Recognition of a CheY-like protein by a helical minibinder

The surface covered on this target, a CheY-like protein from Paraphaeosphaeria, has two adjoining parts. One is a helix that displays isoleucine and valine side chains beside basic residues. The other is a loop leading into a second helix, a stretch that offers two prolines, two arginines and exposed backbone groups.

Target sequence: MAQPTIEASTQQQPRPNLRPKVGSTGIFVLIVEDNHINRIVCLKVLERQGHTVATVGNGQEALDFLCKTSGNRQPNLVFMDTSMPVMDGYEATRRIRRDAGMFDERMRTVPIIGLTANALRGVREQILEAGMDDYIAAPIRPRDLQVAVMRWISPKGP

Starting binder, 64 residues: MTDEEDFEIYYEIAKAEIRKALKNGDFEAALEILGEIYRYALKMIADPDERIRAIAEVAKILDE

This is the structural model for those sequences.
């Protein structure tokens, strides 16, 4: 007995994930980090907290990602490594803040948290000059991610 | 909460990535991740006794 199995279909309908989310309100976080393990740690910690996470490996990839999401669901929070190959986080932030042709007002004002290798002198000034909102010393601790989300995406909400 | 609790979370995630890299035959990636774990422990755990325990825990990865 042979049964050819042709499930040609109106393929419009993959089953969406219909399970209710856990009660916490998830946000959309972009992680910009060139170090693989740091990227995965941030991803896993934030996902376990109920957030949607996207990751990219350098500043140019961050700009490309944000450009494609302009006008759609945009990240609510960005963690931006300050030292990366190709384009560092300071330059990427400057472009996000200043290029009204590429980024709408919401994206130009998104909270951006710098991830810096050192909390040494001059770092705070570089963070502020680039247009970042805060910074965390790397390697980032799981608790720092939680604190940053609570601070910038509080229950009071902006 | 504590340095030790943060390290345990970090380590469990990083250990899973080492296993993935080894399964894929990417020995260089596994060594890089191992080095990152040691650097994390040395830099981010302030108490010397906690640091030594973390380093000893990382050394067990070779038994897995």
């Amino acid at each position: 007995m042979a049964q050819p199995t042709i499930e040609a279909s109106t393929q419009q309908q993959p089953r969406p994930n219909l399970r209710p989310k856990v009660g916490s309100t998830g946000i959309f976080v972009l992680i910009v980090e060139d170090n693989h393990i740091n990227r995965i740690v941030c991803l896993k910690v934030l996902e376990r907290q109920g957030h949607t996470v996207a990751t990219v490996g350098n500043g140019q990839e961050a700009l490309d990602f944000l450009c494609k999401t302009s006008g759609n669901r945009q990240p609510n929070l960005v963690f931006m490594d300050t030292s990366m190959p190709v384009m560092d986080g300071y330059e990427a932030t400057r472009r996000i803040r200043r290029d009204a042709g590429m980024f709408d007002e919401r994206m130009r004002t998104v909270p951006i948290i710098g991830l810096t290798a050192n909390a040494l002198r001059g770092v705070r000034e570089q963070i502020l000059e680039a247009g970042m909102d805060d910074y965390i010393a790397a390697p980032i601790r799981p608790r720092d991610l939680q604190v940053a989300v609570m601070r910038w995406i509080s229950p009071k909400g902006p | 909460m504590t340095d030790e609790e943060d390290f345990e979370i970090y380590y469990e995630i990083a250990k899973a990535e080492i296993r993935k890299a080894l399964k894929n035959g990417d020995f260089e990636a596994a060594l890089e991740i191992l080095g990152e774990i040691y650097r994390y422990a040395l830099k981010m755990i302030a108490d010397p006794d906690e640091r030594i325990r973390a380093i000893a825990e990382v050394a067990k990865i070779l038994d897995e």

All structures and outcomes here are model predictions, not experimental results.

The binder's first helix lies across target I37, I40 and V41 and reaches target P142 and R143. Its second helix meets target N35, I37 and the loop around P139, while its third makes no steady contact. Each mutant is made from, and compared with, the best design so far, called the parent.

1. Predicted affinity for the D6E mutant goes down sharply. In the parent, D6 of the first helix rests against target P142 and R143, hydrogen-bonds to the backbone of R143 and forms a salt bridge with its side chain. The mutant cannot be placed reliably on the target. Glutamate keeps the charge, so its extra methylene probably carries the carboxylate beyond the spot where it can engage backbone and side chain together.

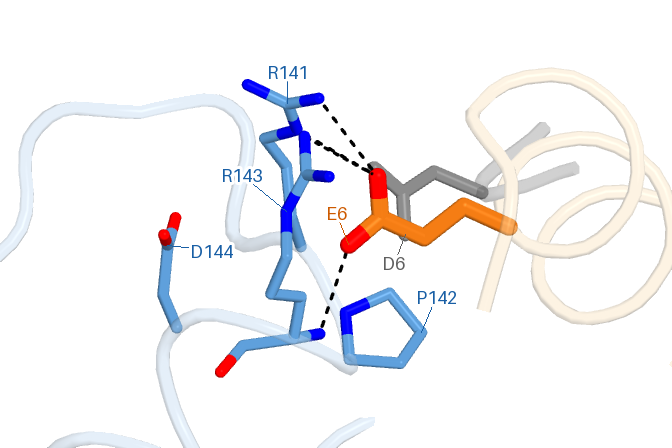
D6E beside target R141, P142, R143 and D144, with the old side chain gray, the new one orange and target residues blue. In every panel, a dashed line is a polar contact in that particular model; some don't hold up in repeat predictions, and the text doesn't count them.

2. Carrying D6N, the binder is predicted to interact with the target far more weakly than the parent does. Asparagine has nearly the shape of aspartate but cannot form the salt bridge to target R143, and no dependable bound arrangement emerges. Together with D6E, this suggests that the site needs both a short reach and a negative charge.

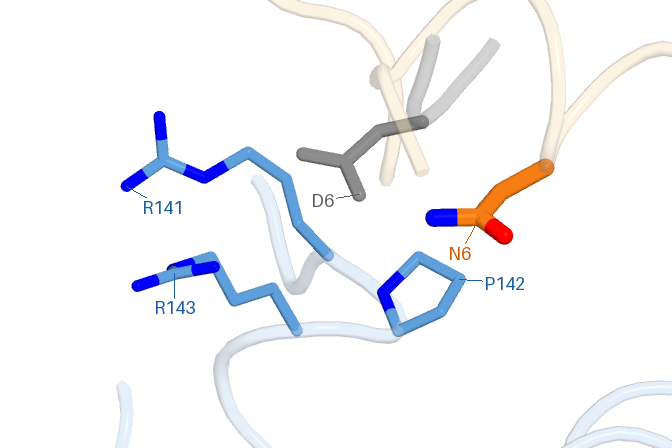
D6N with target R141, P142 and R143.

3. Modelled affinity for the target after M44N is improved. The methionine, on the second helix, lies against target P139 and R141. Asparagine keeps the contact with R141 and hydrogen-bonds to the backbone of P139. A loop leaves backbone groups free to take partners, which may be why a small amide suits this site better than a nonpolar chain. This mutant becomes the parent.

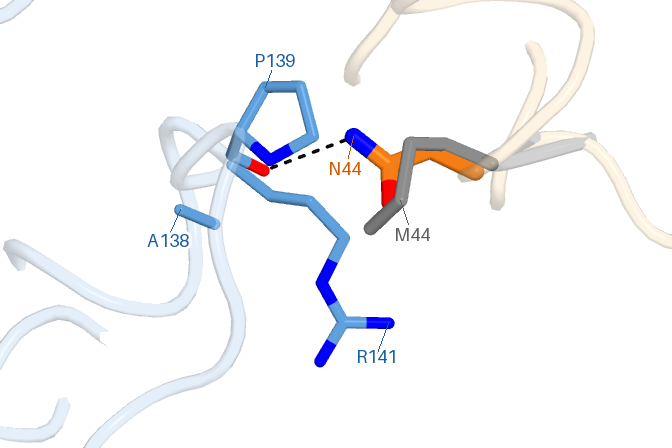
M44N next to target A138, P139 and R141.

4. Binding after M1E, I33L, E36T and K43W is expected to be much weaker. In the parent, M1 touches target R143 and bonds to it through the binder's backbone, I33 meets target I37, E36 hydrogen-bonds to target N35, and K43 lies on target P139. The mutant has no well-defined position on the target. Threonine may be too short to reach N35, or tryptophan too bulky for the loop, but the effects cannot be separated.

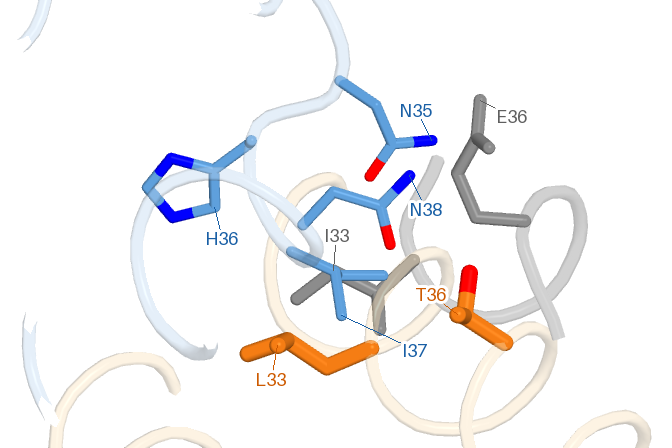
E36T and I33L near target N35, H36, I37 and N38.

5. The prediction for V58A is much poorer binding. Neither residue at this third-helix position makes steady contact with the target. Even so, binder I13 loses its contacts with target I40 and R48, and binder N44 loses its hydrogen bond to target P139. The larger valine plausibly supports the fold that holds the two binding helices in register.

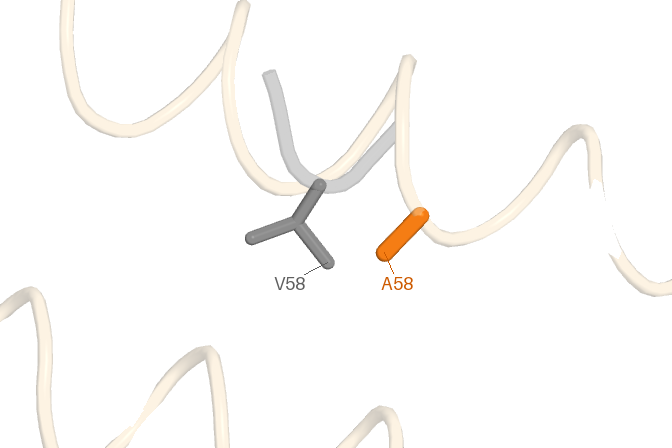
V58A, with no target residue near enough to show.

6. E36M leaves the binder's computed hold on the target far looser. The parent's glutamate, on the second helix, touches target N35 and I37 and hydrogen-bonds to N35. With methionine, the placement of the binder is uncertain. Its thioether is a poor replacement for a carboxylate as an acceptor, so loss of that bond is a possible cause.

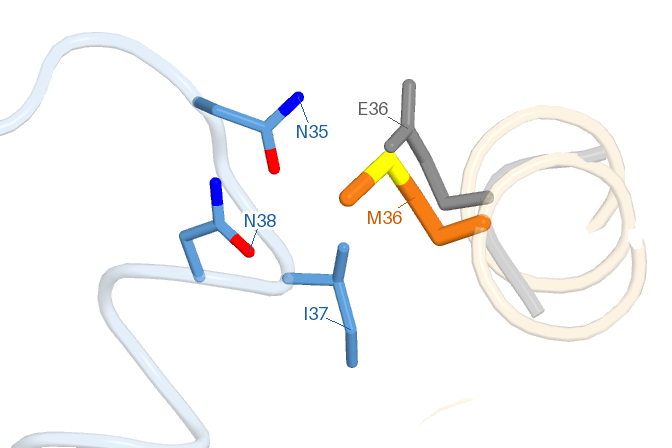
E36M beside target N35, I37 and N38.

7. Predicted affinity for the Y10W mutant falls steeply. Y10, on the first helix, rests on target V41, whereas the tryptophan mutant yields no trustworthy complex. Both side chains are aromatic, so the likelier difficulty is fitting the broader indole ring between the binder and the target's helix.

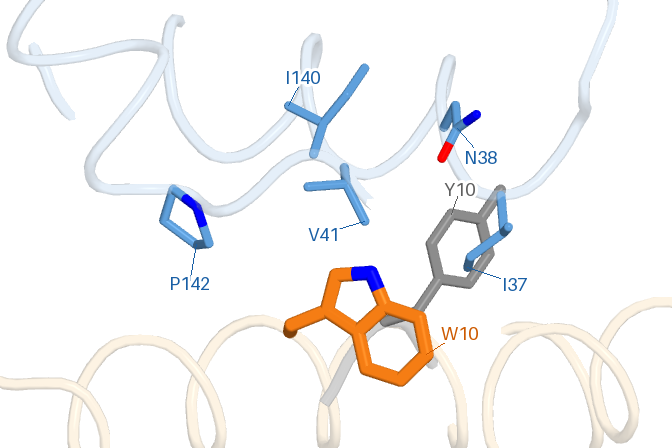
Y10W among target I37, N38, V41, I140 and P142.

8. Carrying D3R, Y10E, E17K and N44D, the binder forms a much weaker modelled interaction than the parent. No reliable pose remains, but the parent's contacts suggest several conflicts. D3R turns a salt-bridge partner of target R143 into a like charge, and Y10E brings a carboxylate to nonpolar target V41. E17K reverses the charge beside target I37 and I40, while N44D removes the side-chain donor for the backbone of target P139. Any of these could contribute.

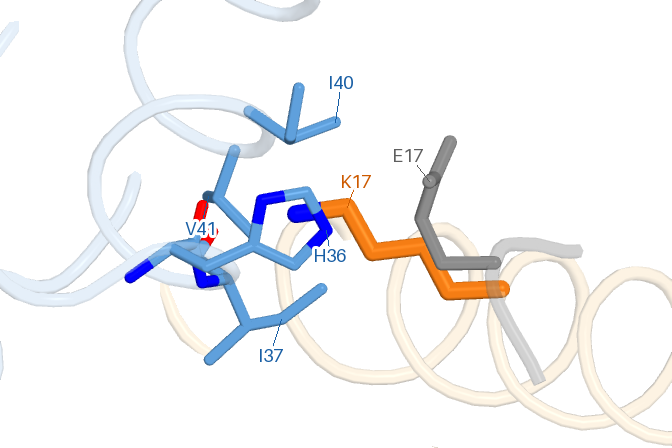
E17K, with the mutant laid onto the parent's pose beside target H36, I37, I40 and V41.

9. Computed affinity after N24A, A29R, L31E and E36M is greatly reduced. The new R29 reaches target H36 and hydrogen-bonds to it, while binder positions 24 and 31 remain without steady target contact. M36 still touches target N35 and I37 but lacks the glutamate's hydrogen bond. E36M is damaging alone and may be explanation enough, although a charge in place of L31 could also unsettle the binder's fold.

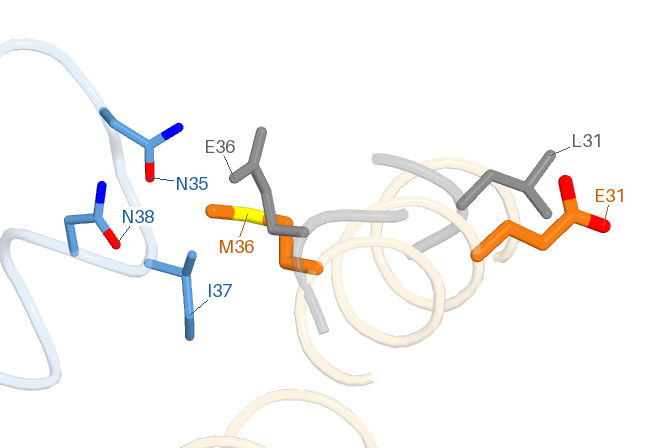
E36M and L31E, shown with target N35, I37 and N38.

10. Binding after D3N, E17D, K43N and N44R is predicted to be far weaker. D3N neutralizes a partner of target R143, E17D shortens the chain lying on target I37 and I40, and K43N shortens the one on target P139. N44R places a positive charge beside target R141. The mutant settles into no clear binding mode, and no one substitution can be blamed.

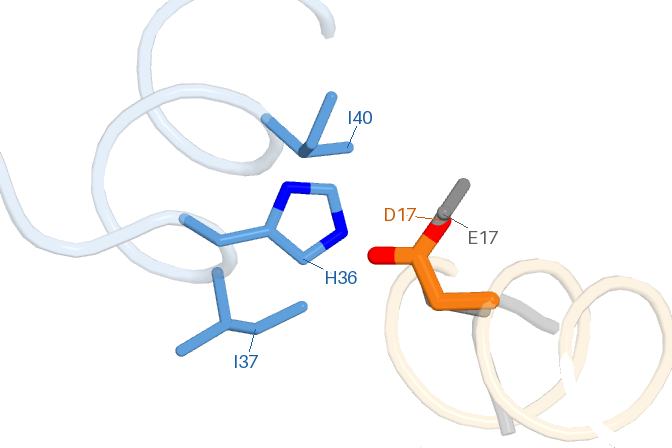
E17D, with the mutant overlaid on the parent's pose near target H36, I37 and I40.

11. E17Y loosens the binder's predicted grip considerably. In the parent, E17 of the first helix lies along target I37 and I40, but with tyrosine there is no convincing bound structure. Although those neighbors are nonpolar, a rigid ring may fit poorly where a flexible acid sits, and the lost charge may also matter on this basic surface.

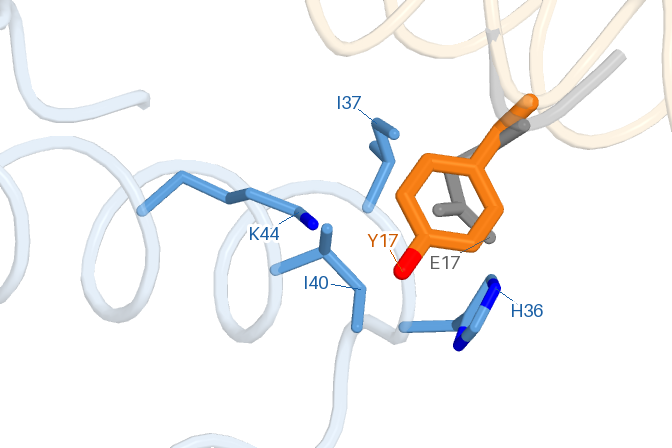
E17Y, with the mutant superimposed on the parent's pose beside target H36, I37, I40 and K44.

12. Predicted affinity for the A16P mutant goes up. Position 16 lies in the first helix and has no steady target contact before or after. Elsewhere, binder E12 gains a salt bridge to target R48, while binder A14 and E36 lose contact with target I37. Proline usually disrupts a helix, but here a local distortion may set E12 at a more useful angle. A16P joins M44N in the parent.

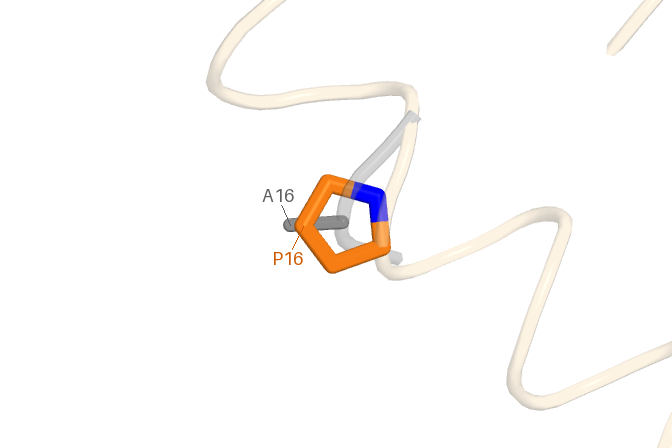
A16P, with no target residue close enough to draw.

13. Carrying I52Q, the binder forms a computed interaction that roughly matches the parent's. This third-helix position engages the target with neither side chain. Binder M1 no longer rests against target R143, apparently at little cost. The substitution is not carried forward.

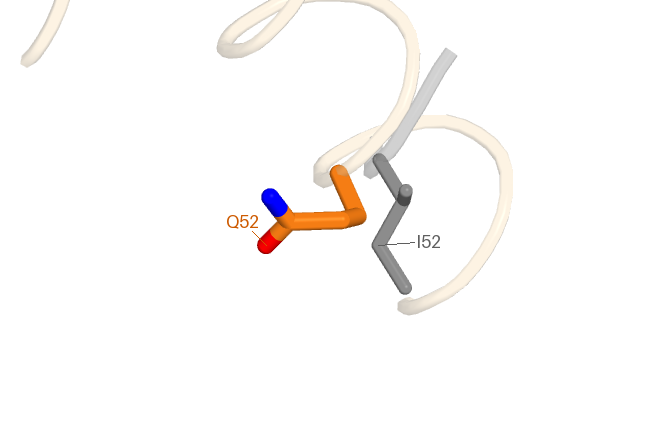
I52Q, with no target residue within drawing distance.

14. Expected affinity for the target after N44L is reduced. Leucine touches target P139 and R141, as methionine does in the starting design, but its side chain cannot hydrogen-bond to the P139 backbone. Binder Y40 trades its contact with target R141 for a hydrogen bond to the backbone of target I140, and binder D6 now touches R141. That both nonpolar residues fall behind asparagine points to the value of its amide.

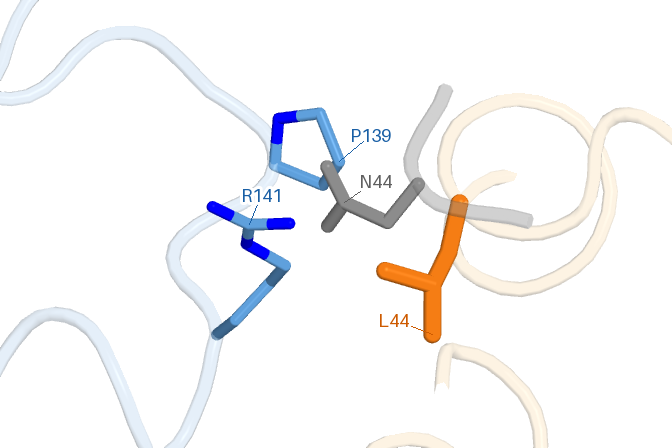
N44L against target P139 and R141.

15. Modelled binding after E17T is much weaker. In the current parent, E17 hydrogen-bonds to target H36 as well as lying on I37 and I40, whereas threonine only grazes H36 and I40. The salt bridge from binder E12 to target R48 also disappears. A new hydrogen bond from binder Y10 to target N38 and renewed contact between binder A14 and target I37 do not compensate. Taken with E17Y, this suggests a need for a long, flexible, polar side chain.

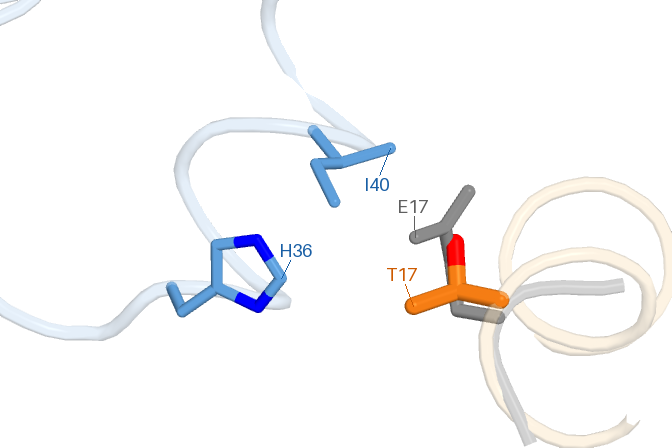
E17T near target H36 and I40, with the parent laid onto the mutant's pose.

16. For D3E, the computed outcome is markedly poorer binding. D3, early in the first helix, forms a salt bridge with target R143, which the glutamate scarcely contacts. Around target I37, binder A14 and E36 regain contact while Y10 loses it. As at position 6, the placement of the carboxylate seems to matter, since keeping the charge is not enough.

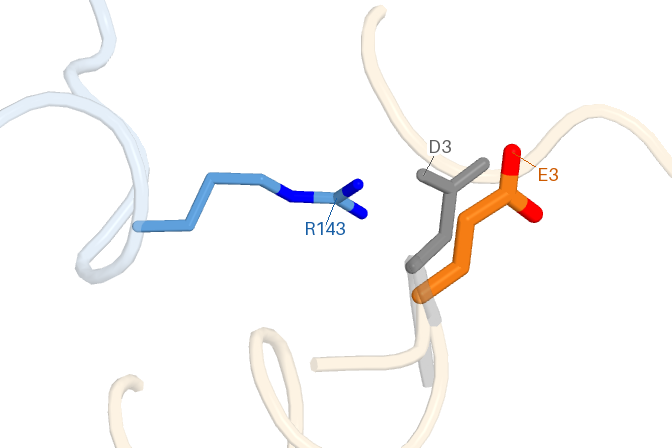
D3E with target R143.

17. Together, M1Q, I9L, A14V and E28A leave the binder's predicted hold tighter. L9 keeps the isoleucine's contact with target P142 and also reaches target V45 and R48. V14 rests on target I37, which alanine only brushes. Q1 retains the backbone hydrogen bond to target R143, and position 28 still has no steady contact. Binder K43 gains contacts with target A137 and A138, including a hydrogen bond to the A137 backbone, while binder Y10 leaves target I37. Fuller nonpolar packing at positions 9 and 14 is a reasonable explanation, though neither is tested alone. All four substitutions pass into the parent.

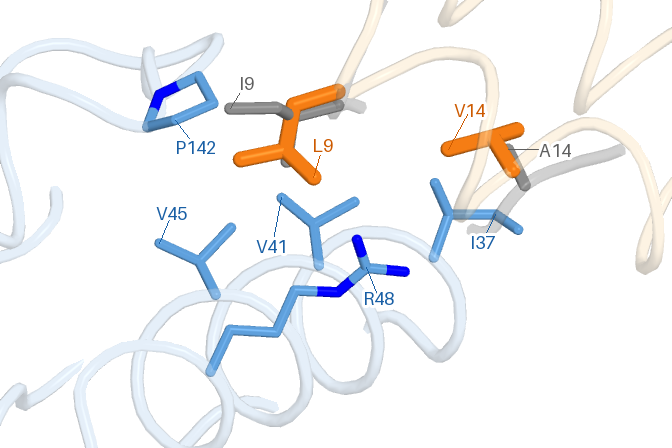
I9L and A14V with target I37, V41, V45, R48 and P142.

18. Predicted affinity for the K23R mutant stays about the same. The exchange preserves a positive charge at a first-helix position that has no steady partner on the target. Binder E17 ceases to lie against target H36, with no evident penalty. The parent keeps its lysine.

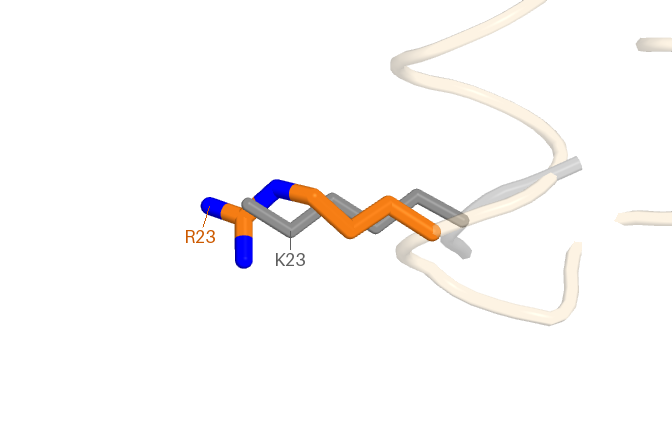
K23R, with no target residue near enough to appear.

The best design overall is mutant 17, which carries M1Q, I9L, A14V, A16P, E28A and M44N. Its interface is modelled with confidence, and it is predicted to bind far better than the starting design.

Final sequence: QTDEEDFELYYEIVKPEIRKALKNGDFAAALEILGEIYRYALKNIADPDERIRAIAEVAKILDE

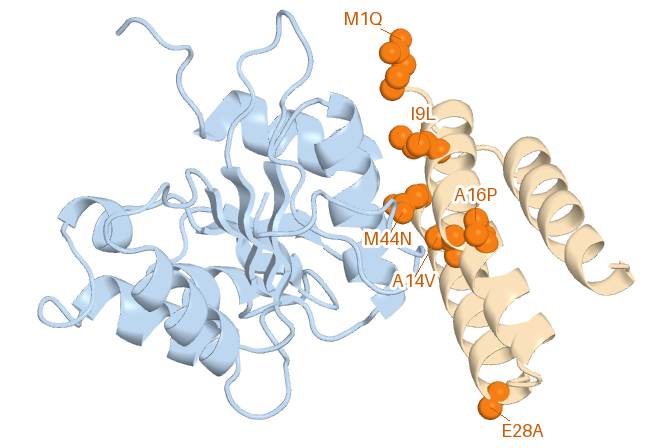
The whole final complex, with the target pale blue, the binder pale orange and the side chains that differ from the start as orange spheres.

The predictions favor a binder that meets target R143 with aspartates at positions 3 and 6 and covers the target's helix, from I37 to V45, with the largely nonpolar side chains of L9, Y10, I13, V14 and I33. At the edges of that patch, they favor glutamates at binder positions 12 and 17, paired with target R48 and H36 respectively. Along the target's loop, they favor hydrogen-bond donors for the backbone of A137 and P139, supplied by binder K43 and N44, with the ring of Y40 packed alongside. Away from the interface, valine at position 58 and proline at position 16 each fare better than alanine, presumably by positioning the residues that make contact.

The same predictions argue against lengthening either aspartate, neutralizing D6, enlarging Y10 to tryptophan, or replacing E17 with tyrosine or threonine. They also disfavor the nonpolar side chains tried at binder positions 36 and 44, where the target offers polar groups for hydrogen bonding.